Designing a nanobody against an AlpA family phage regulatory protein

The target is an AlpA family phage regulatory protein from Pseudomonadota, or possibly one domain of it.

Target sequence: MKNETELEKYIRPAQLVKERFVPFSAPTLWRKVKDGNFPKPLKINGITAWPLSVIRAWQQQVSGGAEQEAA

The binder is a nanobody of 125 residues, whose variable loops are CDR1, CDR2 and CDR3.

Starting sequence: QVQLQESGGGLVQAGGSLRLSCAASGRTFSLLTMGWFRQAPGKEREFVATIWLDLGVAYYTDSVKGRFTISRDNAKNTVYLQMNSLKPDDTAVYYCAAAKNLVFNFENPSYYRYWGQGTQVTVSS

Predicted structure:
Amino acid sequence: MKNETELEKYIRPAQLVKERFVPFSAPTLWRKVKDGNFPKPLKINGITAWPLSVIRAWQQQVSGGAEQEAA
Amino acid sequence: QVQLQESGGGLVQAGGSLRLSCAASGRTFSLLTMGWFRQAPGKEREFVATIWLDLGVAYYTDSVKGRFTISRDNAKNTVYLQMNSLKPDDTAVYYCAAAKNLVFNFENPSYYRYWGQGTQVTVSS
């Protein structure tokens, strides 16, 4: 196992869809952002991107990752 | 059950600064989103800022961008709102709010389950 400090990765919109971080098309992605059903991206030096950690948190929340919460 | 308690409000001259605090107690490990709303007399409660606690990602309403900063102290289960360059229009009761989920529609107060009682901020000219 390797668990050193890792720099945050930033995922651009085309990569998000093409590499299947999300199961929907680019138009659907932007509709979900507008509707508040997907995290808003950040602007980094004028470039639109999401932190990978934010994408992973969204994936876990929509997949029901909290359904087996320990009491 | 989560309880929220705001502090740090007060009277300040225009151009001044205040730091609001919101301390969470109870079952705080379940919280994923905390934020600030404000309500001026005769107006609807409006979104100010929110932070996704574990991720550290923050969002702001346009009128406070560059002047206000939301932050978290993990050890104290507390979020802060640093308010700089205050204007009379910032006068309001400021409410802390929290939710167990990431709130993506963060400007909508109906997505926040827990609320504090509010702290008054008054900015004089």
């Amino acid at each position: 196992m390797k668990n050193e400090t890792e720099l945050e990765k930033y995922i651009r919109p085309a990569q998000l869809v093409k590499e299947r971080f999300v199961p929907f098309s680019a138009p659907t992605l932007w509709r979900k952002v507008k509707d508040g059903n997907f995290p808003k991206p950040l602007k980094i030096n004028g470039i639109t991107a999401w932190p990978l950690s934010v994408i992973r948190a969204w994936q876990q929340q929509v997949s029901g990752g909290a359904e087996q919460e320990a009491a | 059950q989560v309880q929220l308690q705001e502090s740090g409000g007060g009277l300040v001259q225009a151009g001044g600064s205040l730091r609001l605090s919101c301390a969470a107690s109870g079952r705080t490990f379940s919280l994923l989103t905390m934020g600030w709303f404000r309500q001026a007399p005769g107006k609807e409660r409006e979104f100010v800022a929110t932070i996704w606690l574990d991720l550290g990602v923050a969002y702001y309403t346009d009128s406070v961008k560059g002047r206000f900063t939301i932050s978290r102290d993990n050890a104290k289960n507390t979020v802060y709102l640093q308010m700089n360059s205050l204007k009379p229009d910032d006068t309001a009761v400021y409410y802390c709010a929290a939710a167990k989920n990431l709130v993506f529609n963060f400007e909508n107060p109906s997505y926040y389950r827990y609320w504090g009682q509010g702290t008054q901020v008054t900015v004089s000219s």

The site spans the target's Asp35 to Leu42, Pro51 and the helix that follows through Gln61, and the tail from Glu67 to Ala71. Numbering runs sequentially along each chain and follows no antibody scheme. All structures and binding outcomes here are computed, not measured.

Each candidate mutates the running best, initially the starting design, which the modelling cannot place reliably on the target. Mutated residues always belong to the binder.

1. Problem: What is the predicted binding verdict on Phe104 to Thr in CDR3? Solution: Unfavorable, with weaker binding predicted. A large aromatic ring gives way to a small polar side chain. Neither version has a dependable placement, so contacts cannot explain the loss. Phe104 stays.

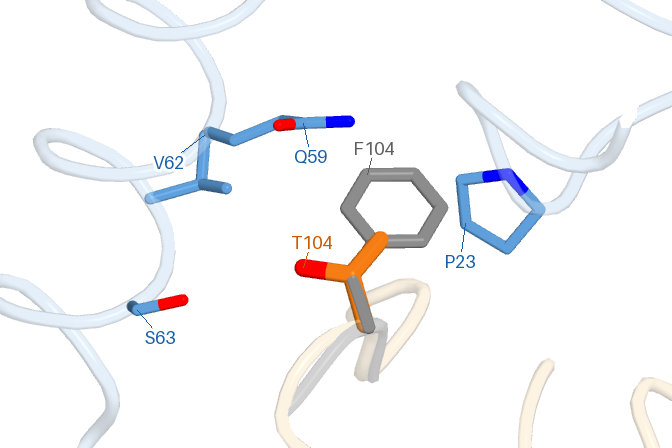
Phe104 to Thr near target Pro23, Gln59, Val62 and Ser63, with the old binder laid onto the new pose; close-ups show the old side chain gray, the new one orange and target residues blue. Only one of the repeated predictions is pictured each time, with dashes for its possible hydrogen bonds; a bond that most other predictions lack is treated as absent in the text.

2. Problem: What is the expected effect of Tyr59 to Leu in CDR2 with Leu102 to Met in CDR3? Solution: They are expected to diminish binding. One removes a ring and its hydroxyl, and the other makes a hydrophobic side chain more flexible. The placement remains uncertain, and neither mutation can be blamed separately. Both are dropped.

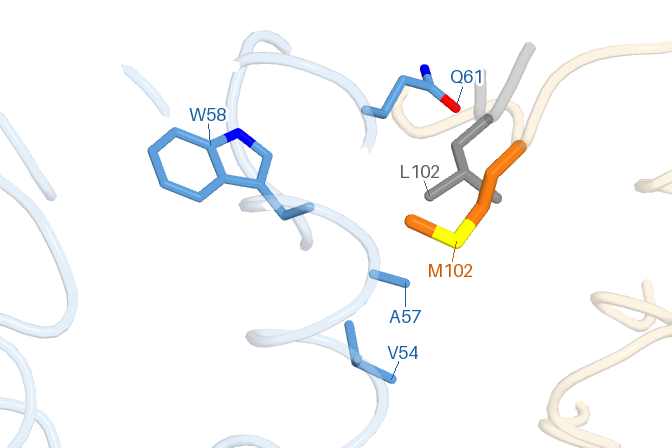
Leu102 to Met, with target Val54, Ala57, Trp58 and Gln61.

3. Problem: Does the candidate with Phe106 to Ile and Arg113 to Lys, both in CDR3, gain or lose predicted affinity? Solution: It gains predicted affinity. A credible binding arrangement now appears, with Ile106 against target Lys40 and Lys113 making no lasting contact. Isoleucine may suit the hydrocarbon stem of that lysine, although the paired mutations cannot be separated. This becomes the running best.

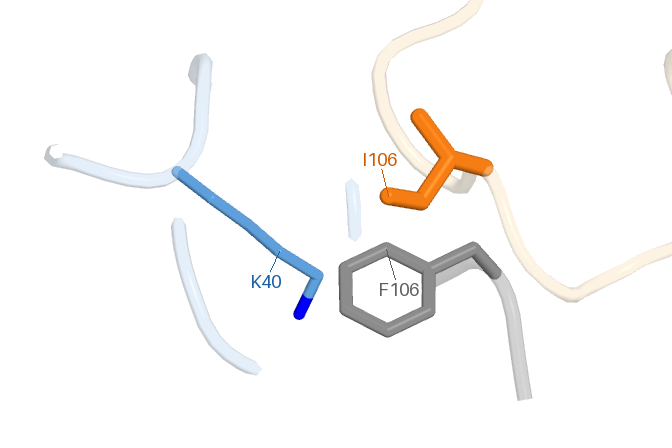
Phe106 to Ile, with target Lys40.

4. Problem: Are Tyr59 to Asp in CDR2 and Lys100 to Tyr in CDR3 likely to make the binder stickier? Solution: No, it is predicted to be less sticky. Tyr59 lies against target Lys40 and Leu42 and hydrogen-bonds to the Lys40 backbone, while Lys100 has no steady partner. The candidate cannot be placed reliably, perhaps because aspartate lacks the tyrosine's reach and nonpolar surface. Neither mutation is kept.

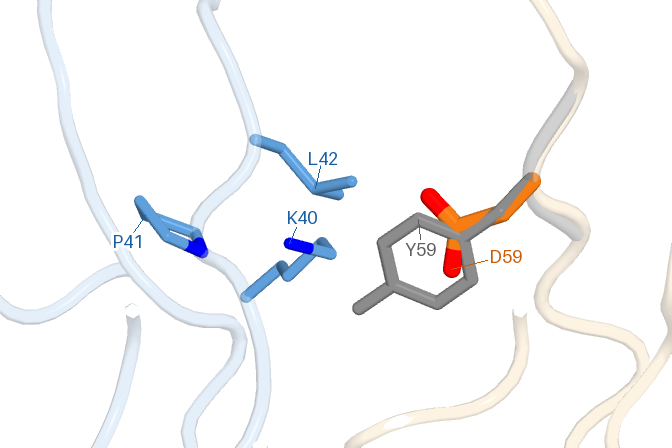
Tyr59 to Asp, laid onto the earlier design's pose, with target Lys40, Pro41 and Leu42.

5. Problem: With Asn101 to Gly and Tyr114 to Lys in CDR3, is binding predicted to drop? Solution: No, it is predicted to stay about level. Asparagine and glycine alike only graze target Gln61, and position 114 has no steady contact either way. Little seems to depend on these side chains here. The running best is unchanged.

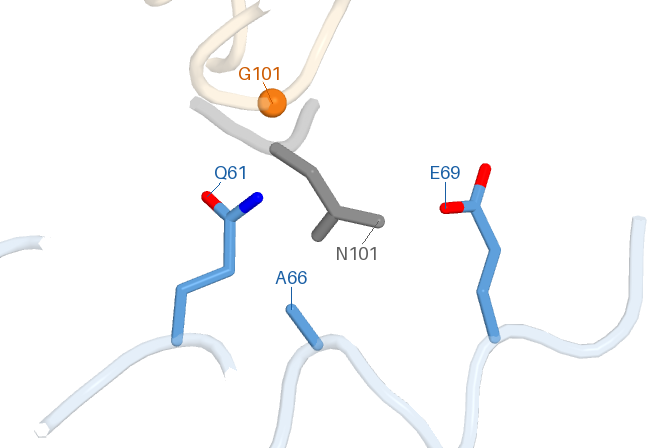
Asn101 to Gly, with target Gln61, Ala66 and Glu69.

6. Problem: How does the prediction judge Leu32 to Val in CDR1 with Phe104 to Ser in CDR3? Solution: Very unfavorably, with much weaker binding expected. Leu32 only brushes target Gln61, but Phe104 nestles among target Phe38, Pro39, Trp58 and Gln61. The candidate has no trustworthy placement. Serine cannot cover that largely hydrophobic patch, making it the likelier cause. Both mutations are discarded.

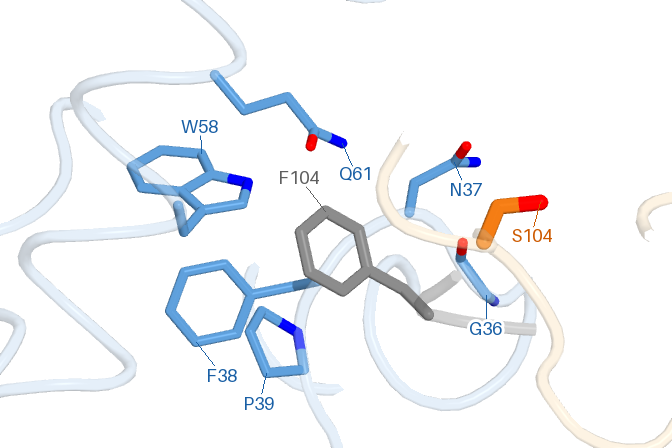
Phe104 to Ser, laid onto the earlier design's pose, with target Gly36, Asn37, Phe38, Pro39, Trp58 and Gln61.

7. Problem: What is Ile106 to Val in CDR3 expected to do to binding? Solution: It is expected to diminish binding. Isoleucine rests on target Lys40, and with one carbon fewer the placement becomes uncertain. Since the design with the larger phenylalanine also lacks a reliable placement, shape may matter here as much as hydrophobicity. Ile106 stays.

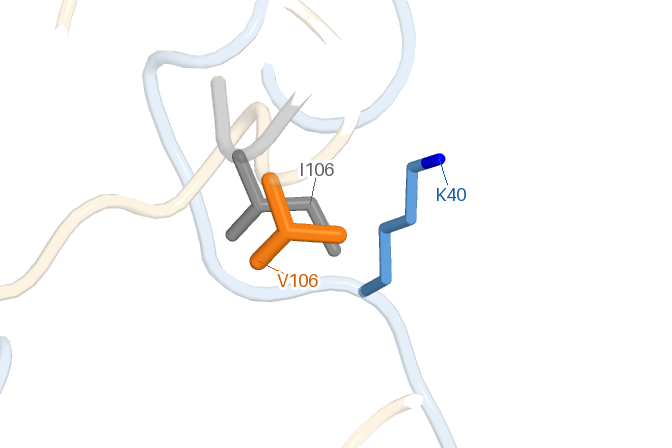
Ile106 to Val, with target Lys40.

8. Problem: Does Trp52 to Tyr in CDR2 gain or lose affinity in the prediction? Solution: It gains a great deal of predicted affinity. Tryptophan touches target Pro39 and Val54, whereas tyrosine keeps only Val54. Elsewhere, binder Val57 now meets target Pro51, and target Gln68 gains both a contact with Phe104 and a hydrogen bond to the Leu102 backbone. The smaller ring may let the surrounding loops settle more closely. This is the new running best.

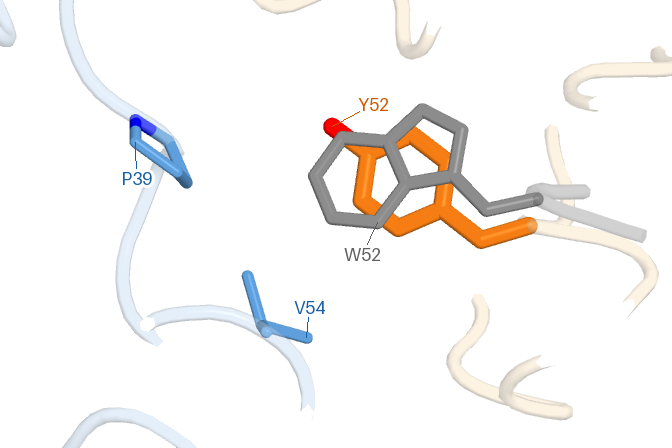
Trp52 to Tyr, with target Pro39 and Val54.

9. Problem: Is Asn101 to Asp in CDR3 likely to make the binder stickier? Solution: No, predicted binding is about the same. Asparagine skims target Gln61, Glu67 and Gln68, while the similarly sized but negative aspartate sits more firmly against Gln61 alone. As with glycine, the position appears tolerant. Asn101 is retained.

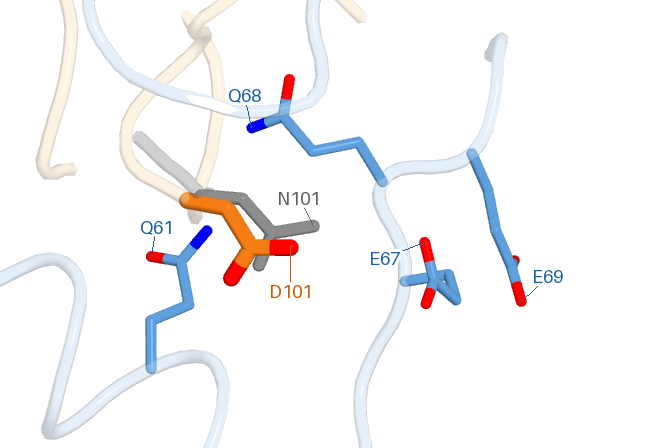
Asn101 to Asp, with target Gln61, Glu67, Gln68 and Glu69.

10. Problem: Suppose Tyr112 to Ile is introduced in CDR3. Is binding predicted to drop? Solution: Yes, it is predicted to drop. Neither side chain keeps in touch with the target, so contacts do not explain this. The ring might help hold the loop in shape. Tyr112 stays.

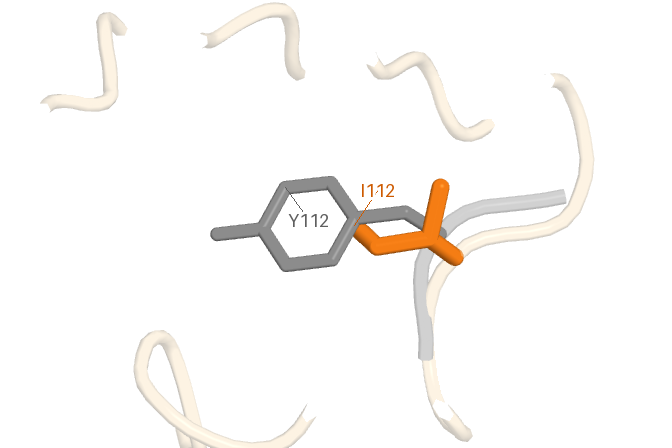
Tyr112 to Ile, with no target residue close enough to draw.

11. Problem: What is the predicted verdict on Leu55 to Pro in CDR2 with Tyr111 to Arg in CDR3? Solution: Strongly unfavorable, with far weaker binding predicted. Leu55 lies against target Ser53 and Val54, but proline only grazes Leu42. Tyr111 covers target Gln68, Glu69 and Ala70, whereas arginine hydrogen-bonds to Gln61.

The binder shifts: its Val103 picks up target Pro39, Val54 and Ala57, but its Val57 leaves Pro51 and Val54, and its Leu102 leaves Ala57. Proline's rigid backbone or the missing aromatic ring could be responsible, and the new contacts apparently do not compensate. Neither mutation is kept.

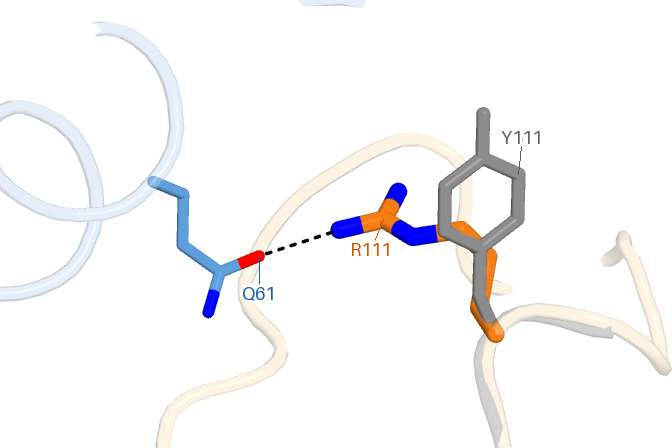
Tyr111 to Arg, with the old binder laid onto the new pose and target Gln61 drawn.

12. Problem: What effect on binding is expected from Asp54 to Asn in CDR2? Solution: Essentially none is expected. The mutation removes a charge while preserving size, and neither residue has a steady target partner. The running best stands.

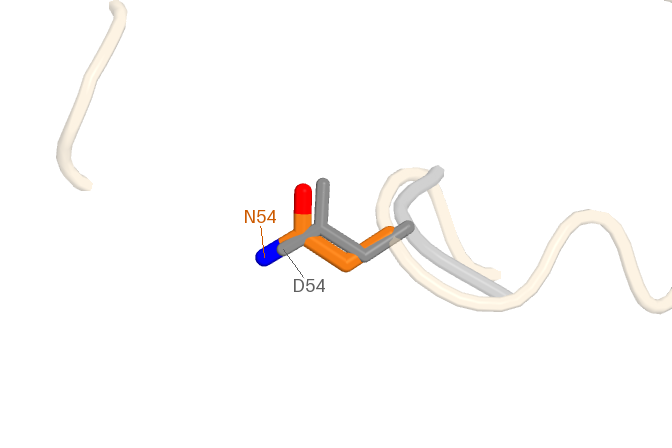
Asp54 to Asn, with no target residue near enough to draw.

13. Problem: Does the candidate with Leu32 to Asn in CDR1 and Leu55 to Thr in CDR2 gain or lose predicted affinity? Solution: Neither, as predicted affinity is roughly conserved. Position 32 loses its faint touch on target Gln61, and Thr55 keeps target Ser53 but gives up Val54. Meanwhile, binder Asn101 settles against Gln61 and Phe104 reaches target Gly36, possibly offsetting the losses. Neither leucine seems essential, but the mutations are not carried forward.

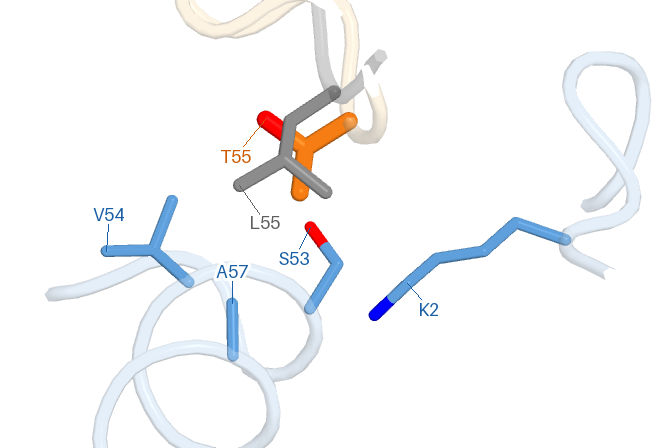
Leu55 to Thr, with target Lys2, Ser53, Val54 and Ala57.

14. Problem: Are Phe104 to Asp and Ser110 to Thr in CDR3 likely to make the binder stickier? Solution: No, it is predicted to be far less sticky. Phe104 contacts target Asn37, Phe38, Pro39, Trp58 and Gln68, and Ser110 shares a backbone-to-backbone hydrogen bond with target Ala71. No dependable placement survives. Threonine could in principle make the same bond, so a charge on the hydrophobic patch is the stronger suspect. Both are dropped.

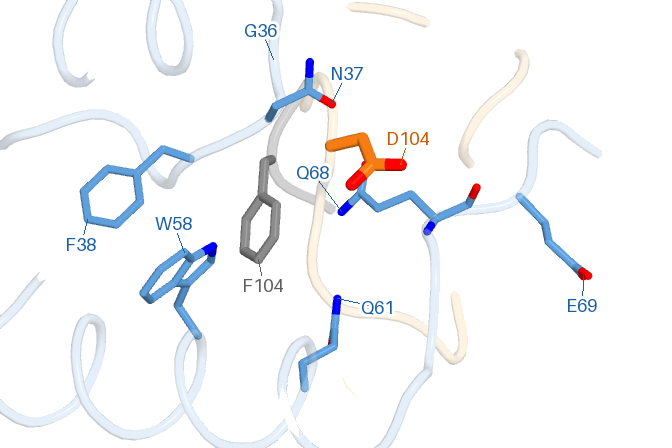
Phe104 to Asp, laid onto the earlier design's pose, with target Gly36, Asn37, Phe38, Trp58, Gln61, Gln68 and Glu69.

15. Problem: Given Asn105 to Phe and Tyr111 to Lys in CDR3, is binding predicted to drop? Solution: Yes, it is predicted to drop sharply. Asn105 sits against target Gly36 and Tyr111 along Gln68 to Ala70, but the candidate's position is uncertain. Phenylalanine may crowd the target loop, or lysine may substitute poorly for a flat ring. As with arginine, a positive charge at 111 does not rescue the pair despite the acidic tail. The running best remains.

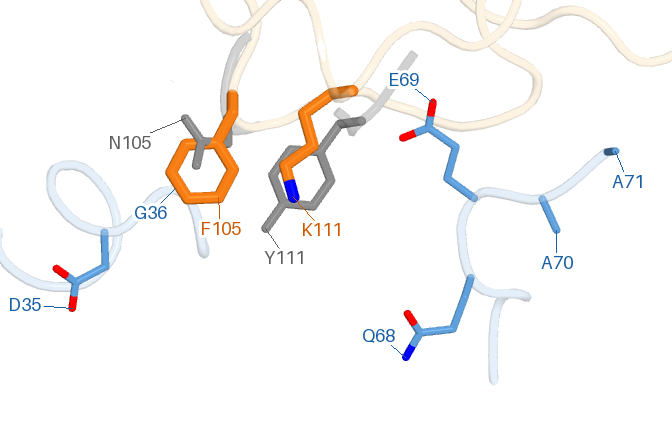
Asn105 to Phe and Tyr111 to Lys, with target Asp35, Gly36, Gln68, Glu69, Ala70 and Ala71.

16. Problem: What is the computed verdict on Tyr59 to Val in CDR2 with Phe104 to Leu in CDR3? Solution: Very unfavorable, with much weaker binding predicted. Tyr59 holds target Lys40 and Leu42, and Phe104 covers the patch around Phe38, Pro39 and Trp58. With both rings replaced, the binder cannot be placed reliably. Hydrophobicity alone is apparently insufficient at one or both positions. Both aromatics stay.

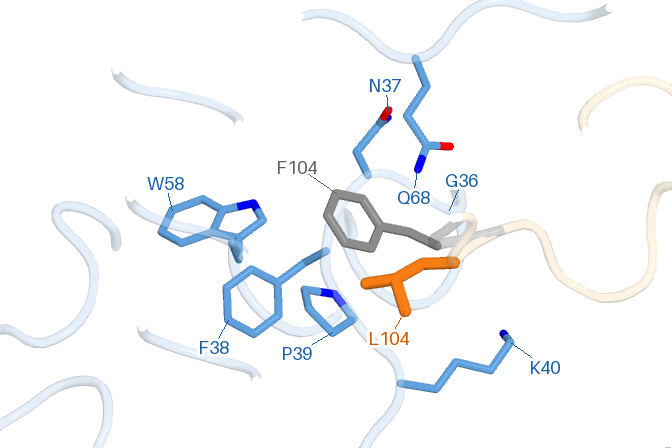
Phe104 to Leu, laid onto the earlier design's pose, with target Gly36, Asn37, Phe38, Pro39, Lys40, Trp58 and Gln68.

17. Problem: What is the expected effect of Asp54 to Trp with Leu55 to Phe in CDR2? Solution: They are expected to diminish binding greatly. Asp54 has no steady contact, Leu55 rests on target Ser53 and Val54, and the candidate has no convincing placement. Since asparagine at 54 and threonine at 55 are tolerated, two bulky rings may crowd the helix or distort the loop. Neither is kept.

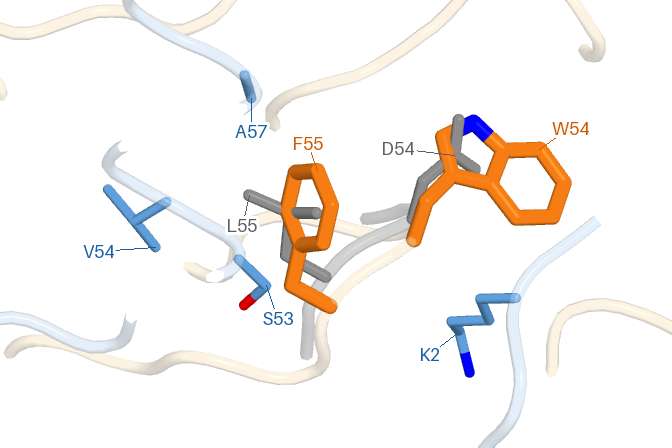
Leu55 to Phe and Asp54 to Trp, with target Lys2, Ser53, Val54 and Ala57.

18. Problem: Do Leu32 to Lys in CDR1 and Leu102 to Tyr in CDR3 gain or lose predicted affinity? Solution: They gain predicted affinity. Lys32 gives up leucine's light touch on target Gln61. Tyr102 keeps the contact with target Ala57 and the backbone hydrogen bond to Gln61, and now also lies against Gln61, as does binder Asn101.

The bond from position 102 to target Gln68 is lost, along with Phe104's contact with Gln68 and Tyr111's with Gln68 and Glu69. Fuller coverage of the helix may outweigh these losses on the tail, though neither mutation is tested alone. This becomes the running best.

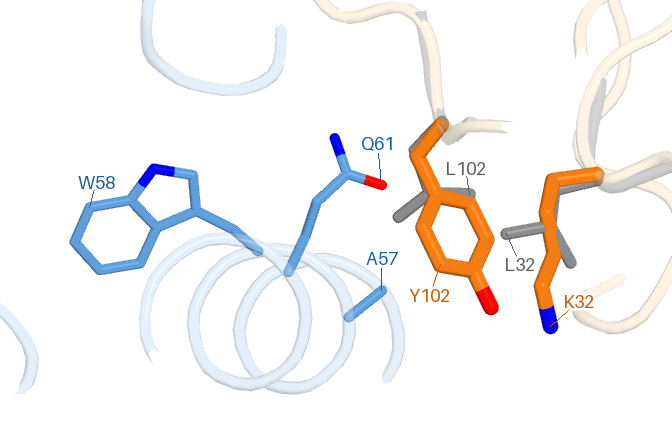
Leu102 to Tyr and Leu32 to Lys, with target Ala57, Trp58 and Gln61.

The best design overall is candidate 18, carrying Leu32 to Lys, Trp52 to Tyr, Leu102 to Tyr, Phe106 to Ile and Arg113 to Lys. It is predicted to bind far better than the starting design, and its interface is modelled with confidence.

Final sequence: QVQLQESGGGLVQAGGSLRLSCAASGRTFSLKTMGWFRQAPGKEREFVATIYLDLGVAYYTDSVKGRFTISRDNAKNTVYLQMNSLKPDDTAVYYCAAAKNYVFNIENPSYYKYWGQGTQVTVSS

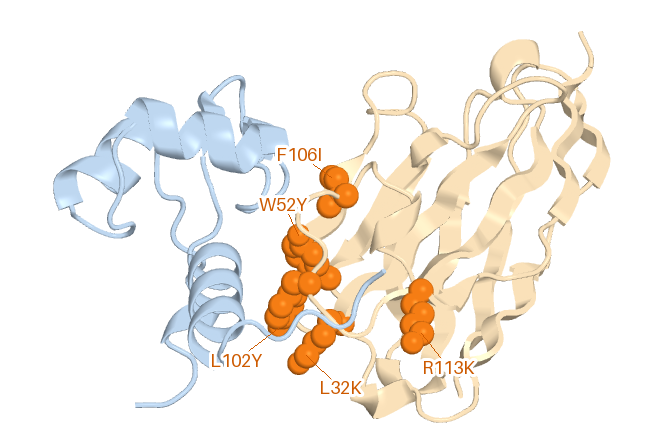
The whole final complex, with the target pale blue, the binder pale orange and side chains that differ from the start as orange spheres.

The predictions favor a binder that covers the target's Phe38 to Leu42 stretch and the neighboring helix with well-fitted aromatic and aliphatic side chains. In CDR3, they favor phenylalanine at 104 against target Phe38, Pro39, Trp58 and Gln61, isoleucine at 106 against Lys40, and tyrosine at 102 against Ala57 and Gln61. Binder Asn105 beside target Gly36, Asn101 on Gln61 and Gln68, and Lys100 on Glu69 line the edge.

In CDR2, they favor tyrosine over tryptophan at 52, facing target Val54, and tyrosine at 59, which both covers Lys40 and Leu42 and hydrogen-bonds to the target backbone. Binder Val57 supplies a small hydrophobic group against target Leu42, Pro51 and Val54, and a moderate side chain suits position 55 beside Ser53. Binder positions 32 and 101 appear more forgiving.

The predictions argue against shortening Ile106 or replacing Phe104 or Tyr112, even though Tyr112 has no steady target contact. On evidence from paired mutations only, they also disfavor losing Tyr59, proline at 55, bulky rings at 54, 55 or 105, and a positive side chain in place of Tyr111.